Engineer: The target is the ATP-cone domain of the transcriptional repressor NrdR from Heliobacterium modesticaldum: LIVRKKGGSLEAFDRNKLLSGLLKACEKRPIPLDRLEELVTTVERDLRSQYDREVPSREIGEMLMARLRNIDEVAYVRFASVYRQFTDVGR

The starting design is a 64-residue minibinder: SSEEIEEEIRFYRFLIRVLKRLIRKAEESDPDSEEEIRDLTEILEKFEQRLALLLEEREEEEFQ

Predicted starting complex, target first:
């Protein structure tokens, strides 16, 4: 699975990069690590089922933000502040 | 493009509303809220700065 960045560059999907971003956003929040690992696994699975080879990085960010918002609103806004490339710019 | 800018403006306006609600809620909670309020306020300032830049960018595109 390949991630297409806003500028058109391509990189391999890296679940550890996603998990690292979530861990930073969830620092000091009462969210167990295994809950965040499940979130990344679910997002990866859903992306692979929806896209054959290539996914816009913006779609990944939107899926993460939507799920995180239902878990913890503070983590959600912190995630948005760090990963603004996941906003709706360029839709 | 102007549609992309408008979507971003709407998104940041929504985030700012969420942040203001969260800060108000934390201010009403007595213990343990001072650090959270400071952290959320810093994020709010960054989002407001981003929104201001987007509004300027929208205005510039209207003159193109």
């Amino acid at each position: 699975l390949i991630v297409r960045k806003k500028g058109g560059s391509l990189e391999a999907f890296d679940r550890n990069k996603l998990l690292s971003g979530l861990l930073k956003a969830c620092e000091k929040r009462p969210i167990p690590l295994d809950r965040l690992e499940e979130l990344v696994t679910t997002v990866e699975r859903d992306l692979r089922s929806q896209y054959d080879r290539e996914v816009p990085s913006r779609e990944i960010g939107e899926m993460l933000m939507a799920r995180l918002r239902n878990i913890d609103e503070v983590a959600y806004v912190r995630f948005a502040s760090v990963y603004r490339q996941f906003t709706d710019v360029g839709r | 493009s102007s549609e992309e800018i408008e979507e971003e403006i709407r998104f940041y306006r929504f985030l700012i509303r969420v942040l203001k609600r969260l800060i108000r809620k934390a201010e009403e909670s007595d213990p343990d809220s001072e650090e959270e309020i400071r952290d959320l306020t810093e994020i709010l300032e960054k989002f407001e700065q981003r929104l201001a830049l987007l509004l300027e960018e929208r205005e510039e595109e209207e003159f193109q």

How does it sit?

Analyst: Two binder helices lie against a mostly helical surface. Binder F11, F14, L15, L19, L22, I43 and F47 cover a patch running from target M65 through Y76 and V77 to S81. Around it, binder E7, R21, E35 and E36 form salt bridges with target R58, E73, K28 and R29, respectively. All structures and binding effects here are computed predictions, not measurements.

Engineer: What does E4L/E7K/L22F/I43R do?

Analyst: It ranks far worse, with no reliable pose. K7 and R43 put positive charges where the binder met target R58 and R78, so repulsion is plausible, though no single replacement can be blamed.

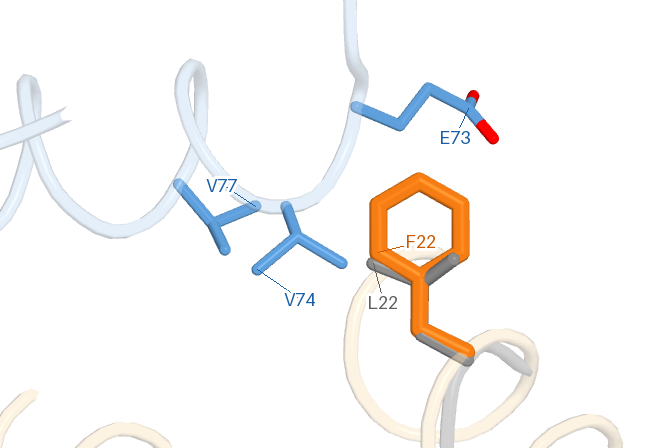
L22F, laid onto the earlier pose near target E73, V74 and V77, with the old side chain gray, the new one orange and target residues blue. Here and below, any dashes link polar atoms that lie close in one sampled model; the text counts only contacts that most of the models share.

Engineer: And E7R/L19Y/E35D/I43Y?

Analyst: The predicted effect is strongly negative, and the binder's placement is uncertain. R7 reverses the charge facing target R58, while two tyrosines may crowd the surface around target V77 and R78.

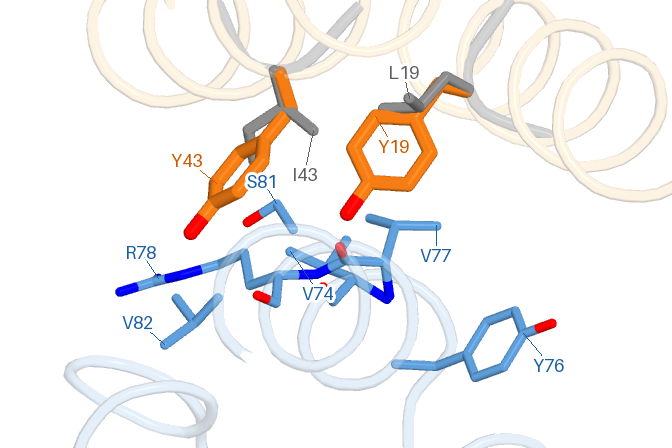
I43Y and L19Y, laid onto the earlier pose near target V77, R78 and S81.

Engineer: What about L22T/E35D/I43L/F47L?

Analyst: The modelled interface deteriorates. T22 only grazes target E73 and V74, L47 scarcely reaches the target, and L43 keeps target R78 but loses S81. The shorter D35 drops the bridge to target K28, and binder F11 leaves target M65. Thinner packing is a likely cause.

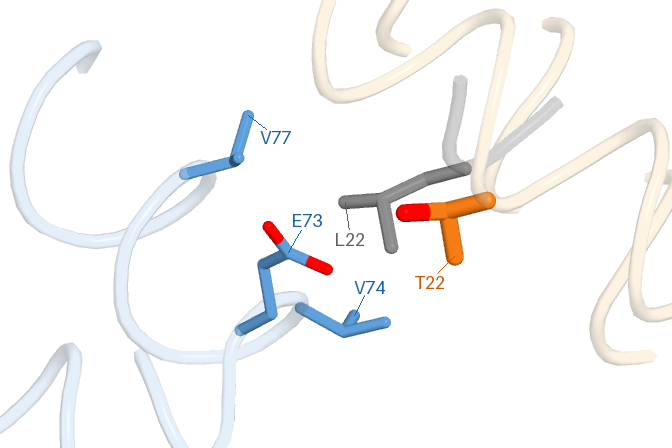
L22T beside target E73, V74 and V77.

Engineer: How does E8R/F11P fare?

Analyst: It ranks about level, so the start remains the incumbent. Binder position 8 gains a salt bridge to target D88, which binder Y12 also hydrogen-bonds. P11 rests on target R84 instead of M65. The gains may offset losing the ring and putting proline in a helix.

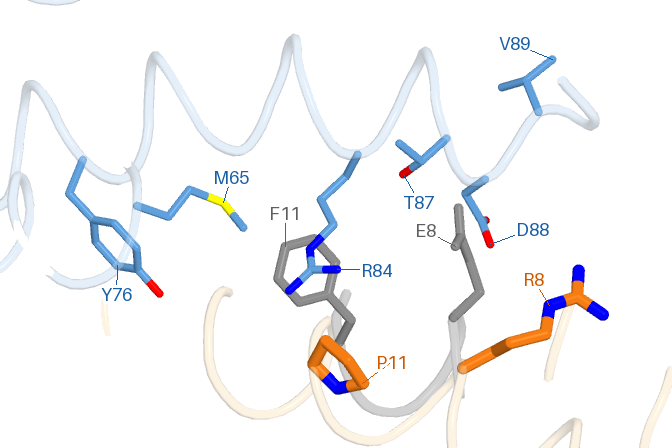
E8R and F11P near target M65, R84 and D88.

Engineer: What happens with L22R/E35I/D39E/I43E?

Analyst: It is predicted to impair binding severely, and no dependable pose emerges. Charges replace two packing residues, L22 and I43, and may be costly to bury. I35 also cannot pair with target K28.

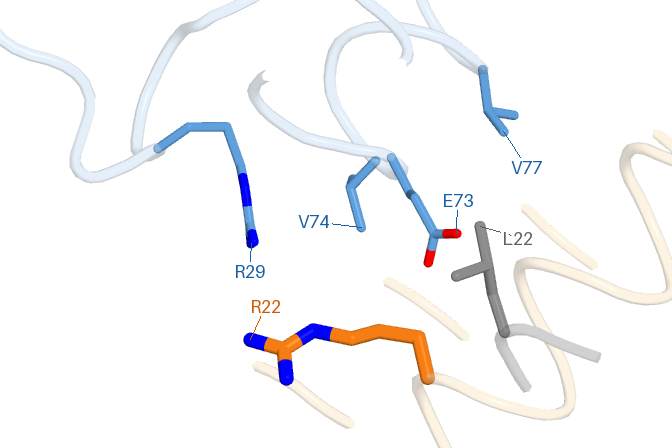
L22R among target R29, E73, V74 and V77.

Engineer: And E8V/L15Y/V18M/E35Y?

Analyst: It ranks much worse, without a trustworthy placement. Binder L15 lay against target Y76 and A80, and V18 just reached E73 and V77. Larger side chains may not fit there, and the acid facing target K28 goes too.

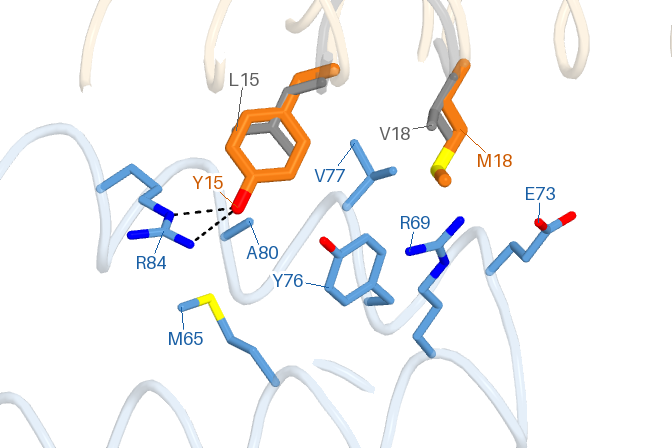
L15Y and V18M near target E73, Y76, V77 and A80.

Engineer: What does E8R/F14Y/R21N/L22Y give?

Analyst: A large predicted loss, with the pose unresolved. N21 lacks the charge that paired with target E73, and Y22 may be too bulky against target V74 and V77. The effect of adding a hydroxyl at binder position 14 cannot be separated out.

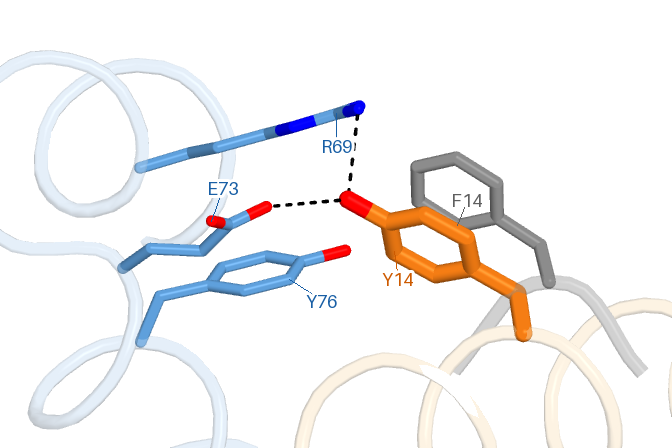
F14Y beside target R69, E73 and Y76.

Engineer: How about L40G/F47Y?

Analyst: The predicted effect is sharply negative, with no credible pose. Binder L40 only brushed target V74 and V77, but glycine could destabilize its helix. Alternatively, the hydroxyl of Y47 may fit poorly near target A80 and S81.

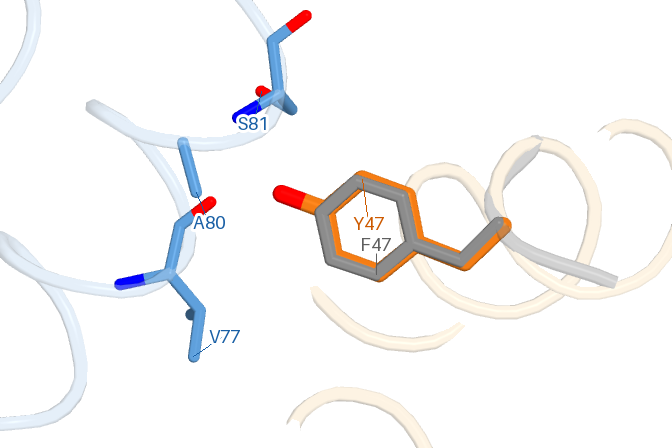
F47Y, laid onto the earlier pose near target V77, A80 and S81.

Engineer: And F14M/L22A?

Analyst: It ranks worse. M14 keeps only a light touch on target R69 and Y76, and A22 retains just a trace of leucine's contact, at target V74. Binder F47 also loses target A80. Binder V18 settles onto target E73 and V77, apparently without compensating.

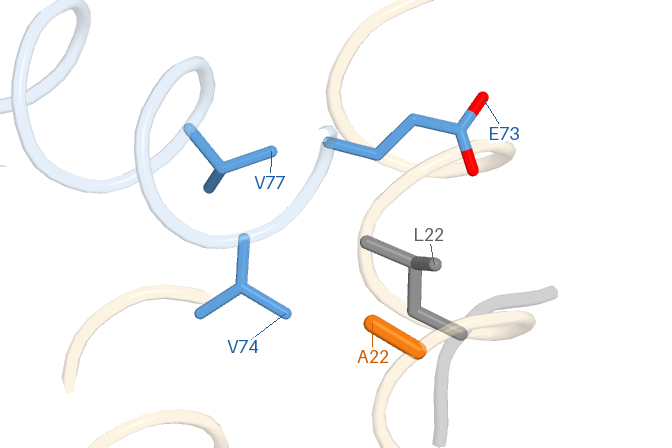
L22A beside target E73, V74 and V77.

Engineer: What of E8R/F11Y/L15I/R21H?

Analyst: The modelled interface deteriorates badly, leaving the placement in doubt. Mostly neutral histidine is a poor substitute for arginine opposite target E73, but changed packing at target M65, Y76 and A80 could also contribute.

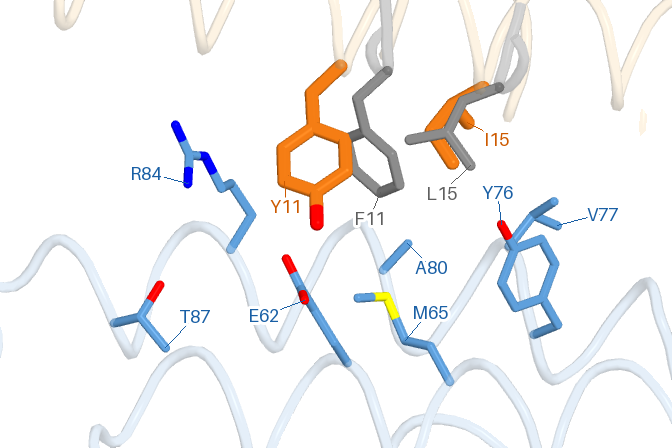
F11Y and L15I near target M65, Y76 and A80.

Engineer: What does L15I/F47I do?

Analyst: Predicted binding is essentially unchanged, and the incumbent stays. I15 still covers target Y76 and A80. I47 keeps target S81 but gives up A80, which binder F11 now reaches. Binder V18 gains target V77, and binder R50 hydrogen-bonds the backbone of target S81. Both sites seem to accept another sizeable nonpolar residue.

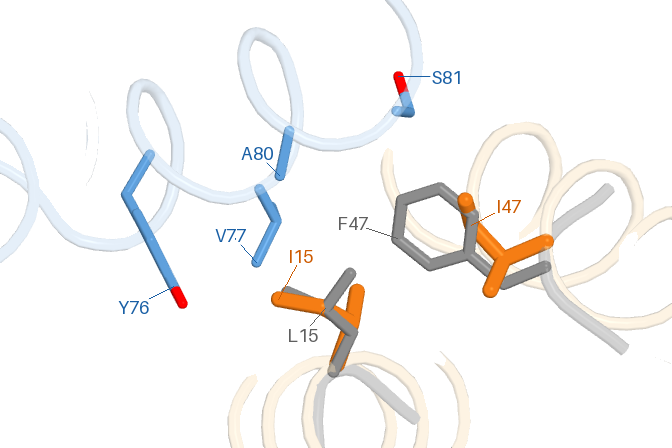
L15I and F47I against target Y76, V77, A80 and S81.

Engineer: And V18T/R21S/E36V/F47H?

Analyst: It ranks far worse. The bridges to target E73 and R29 vanish, T18 barely reaches target V77, and H47 holds only target S81. Binder F14 and L22 lose target R69 and V74, respectively, so the damage looks widespread.

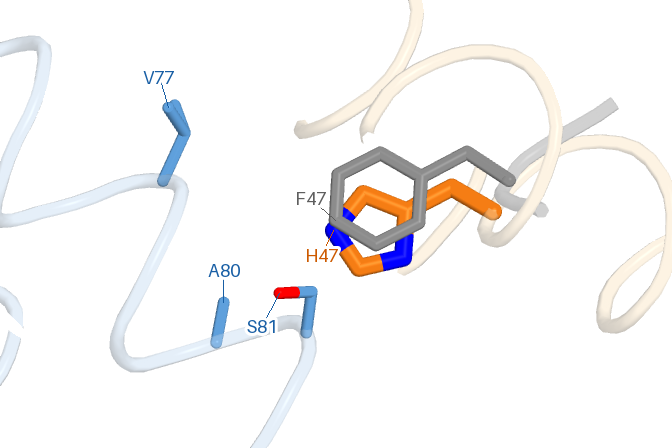
F47H near target V77, A80 and S81.

Engineer: How does F14D/L19T fare?

Analyst: It is predicted to improve binding and becomes the incumbent. Where phenylalanine lay on target R69 and Y76, D14 forms a salt bridge with R69. That pairing plausibly outweighs T19's weaker contact with target V77 and binder R21's approach to the like-charged R69, although neither replacement appears alone.

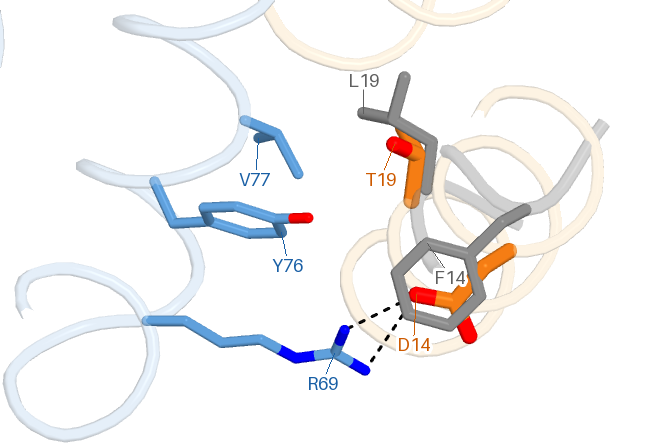
F14D and L19T near target R69, Y76 and V77.

Engineer: From that design, what about E8W/F11K?

Analyst: The predicted effect is neutral, and neither is kept. In the incumbent, binder E8 bridges target R58 and R84. W8 trades these for packing on target F86, and the pose shifts. K11 gives up packing on target M65 and R84 and pairs with E62, but sits near the positive R58. The exchanges seem to cancel.

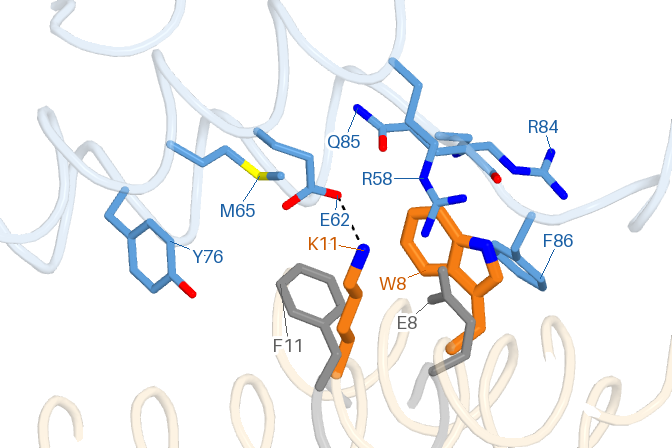
E8W and F11K near target R58, E62, R84 and F86.

Engineer: And Y12W/T19L/E36W/I43Q?

Analyst: It ranks far below the incumbent. W12 packs against target S81 and R84, and W36 against V74, but both bridges to the target's K28 and R29 loop disappear. Polar Q43 only skims the surface, L19 makes no lasting contact, and binder L22 loses target V77. Added bulk apparently cannot cover those losses.

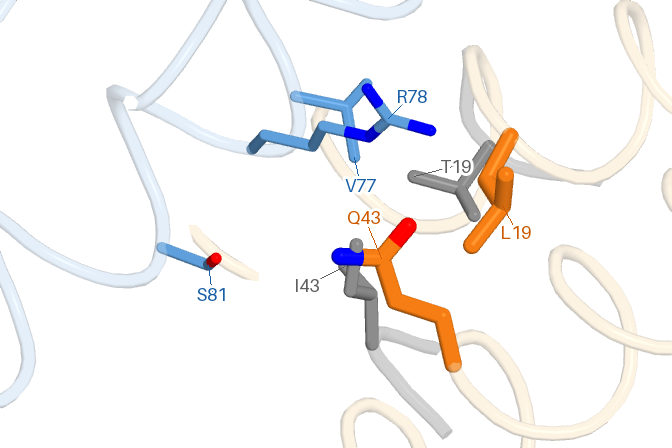
I43Q and T19L near target V77, R78 and S81.

Engineer: What does E8D/F11R/D39E/I43L do?

Analyst: The modelled interface improves, and this variant becomes the incumbent. R11 still packs on target M65 while adding a salt bridge to E62 and a hydrogen bond to Y76. D8 keeps the bridges to target R58 and R84, though it nears the acidic E62. The longer E39 now pairs with target R78, and L43 covers target V77 and R78. The bridges to target K28 and R29 are lost. Better charge pairing probably helps, but the four share the credit.

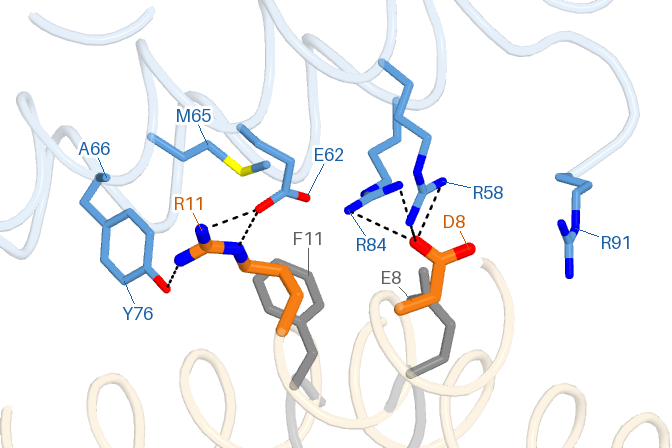
F11R and E8D among target R58, E62, M65, Y76 and R84.

Engineer: What happens with V18Y/L22F on that design?

Analyst: The predicted effect is heavily negative, with no convincing pose. Binder V18 and L22 already fit against target E73 and V77, so two aromatic rings probably overfill the space.

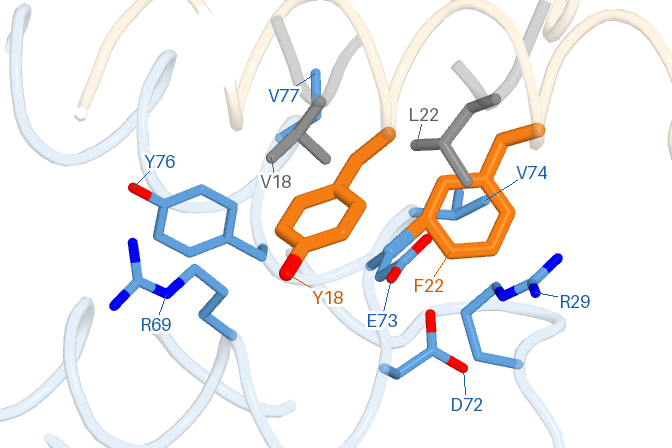
L22F and V18Y near target E73, V74, Y76 and V77.

Engineer: And E4Q/L40Y?

Analyst: It ranks much the same and is not carried forward. Q4 keeps both the packing and the backbone hydrogen bond with target R58, suggesting that its charge matters little. Y40 gains target V74, while binder L43 loses target R78.

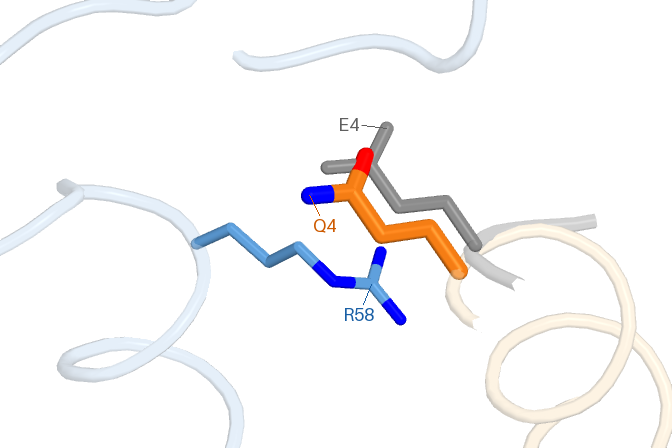
E4Q beside target R58.

Engineer: How about E7L/L43Y/F47E/E57K?

Analyst: It is predicted to impair binding. L7 cannot form the salt bridge to target R58, and binder E4 loses that arginine too. E47 hardly touches target V77, where phenylalanine packed. Y43's added contact with target S81 and K57's hydrogen bond to the backbone of target V89 seem insufficient to compensate.

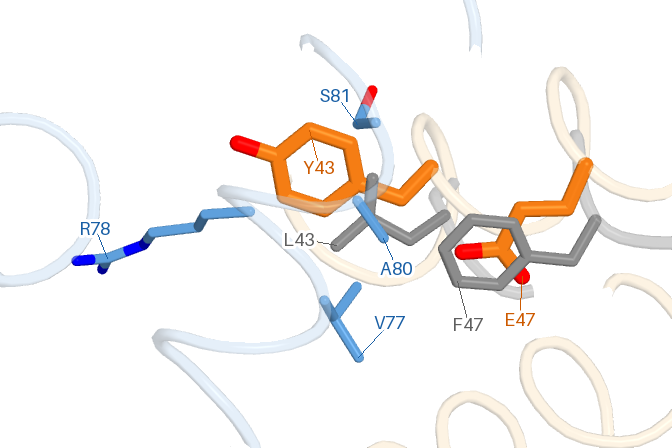
L43Y and F47E near target V77, R78 and S81.

Engineer: Which design is best overall?

Analyst: The one carrying E8D/F11R/F14D/L19T/D39E/I43L, which ranks far better than the start and has a confidently predicted interface: SSEEIEEDIRRYRDLIRVTKRLIRKAEESDPDSEEEIRELTELLEKFEQRLALLLEEREEEEFQ

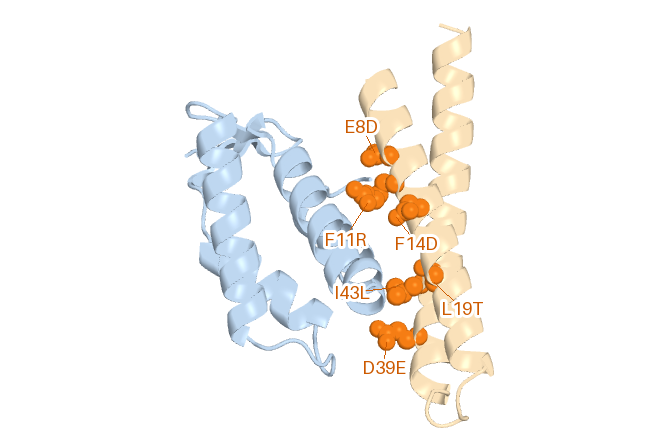
The final complex, target pale blue and binder pale orange, with side chains that differ from the start as orange spheres.

Engineer: What does this target want from a binder?

Analyst: The predictions favor a snug nonpolar center ringed by complementary charges. Binder L15, V18, L22, L43 and F47 carry the center, on and around target V77. Isoleucines at 15 and 47 are tolerated together, whereas every variant replacing L22 ranks worse.

At the rim, they favor acids at binder 7 and 8 for target R58, with 8 also reaching R84, aspartate at 14 for target R69, and glutamate at 39 for target R78. Arginines suit binder 11, facing target E62 and M65, and 21, facing target E73. The bridges to target K28 and R29 appear dispensable when others form.

Since replacements come in groups, the cautions are inferences. The predictions disfavor losing the charge at binder 7 or 21, crowding 15, 18 or 22 with aromatic rings, shrinking 22, and putting polar or charged side chains at 43 or 47.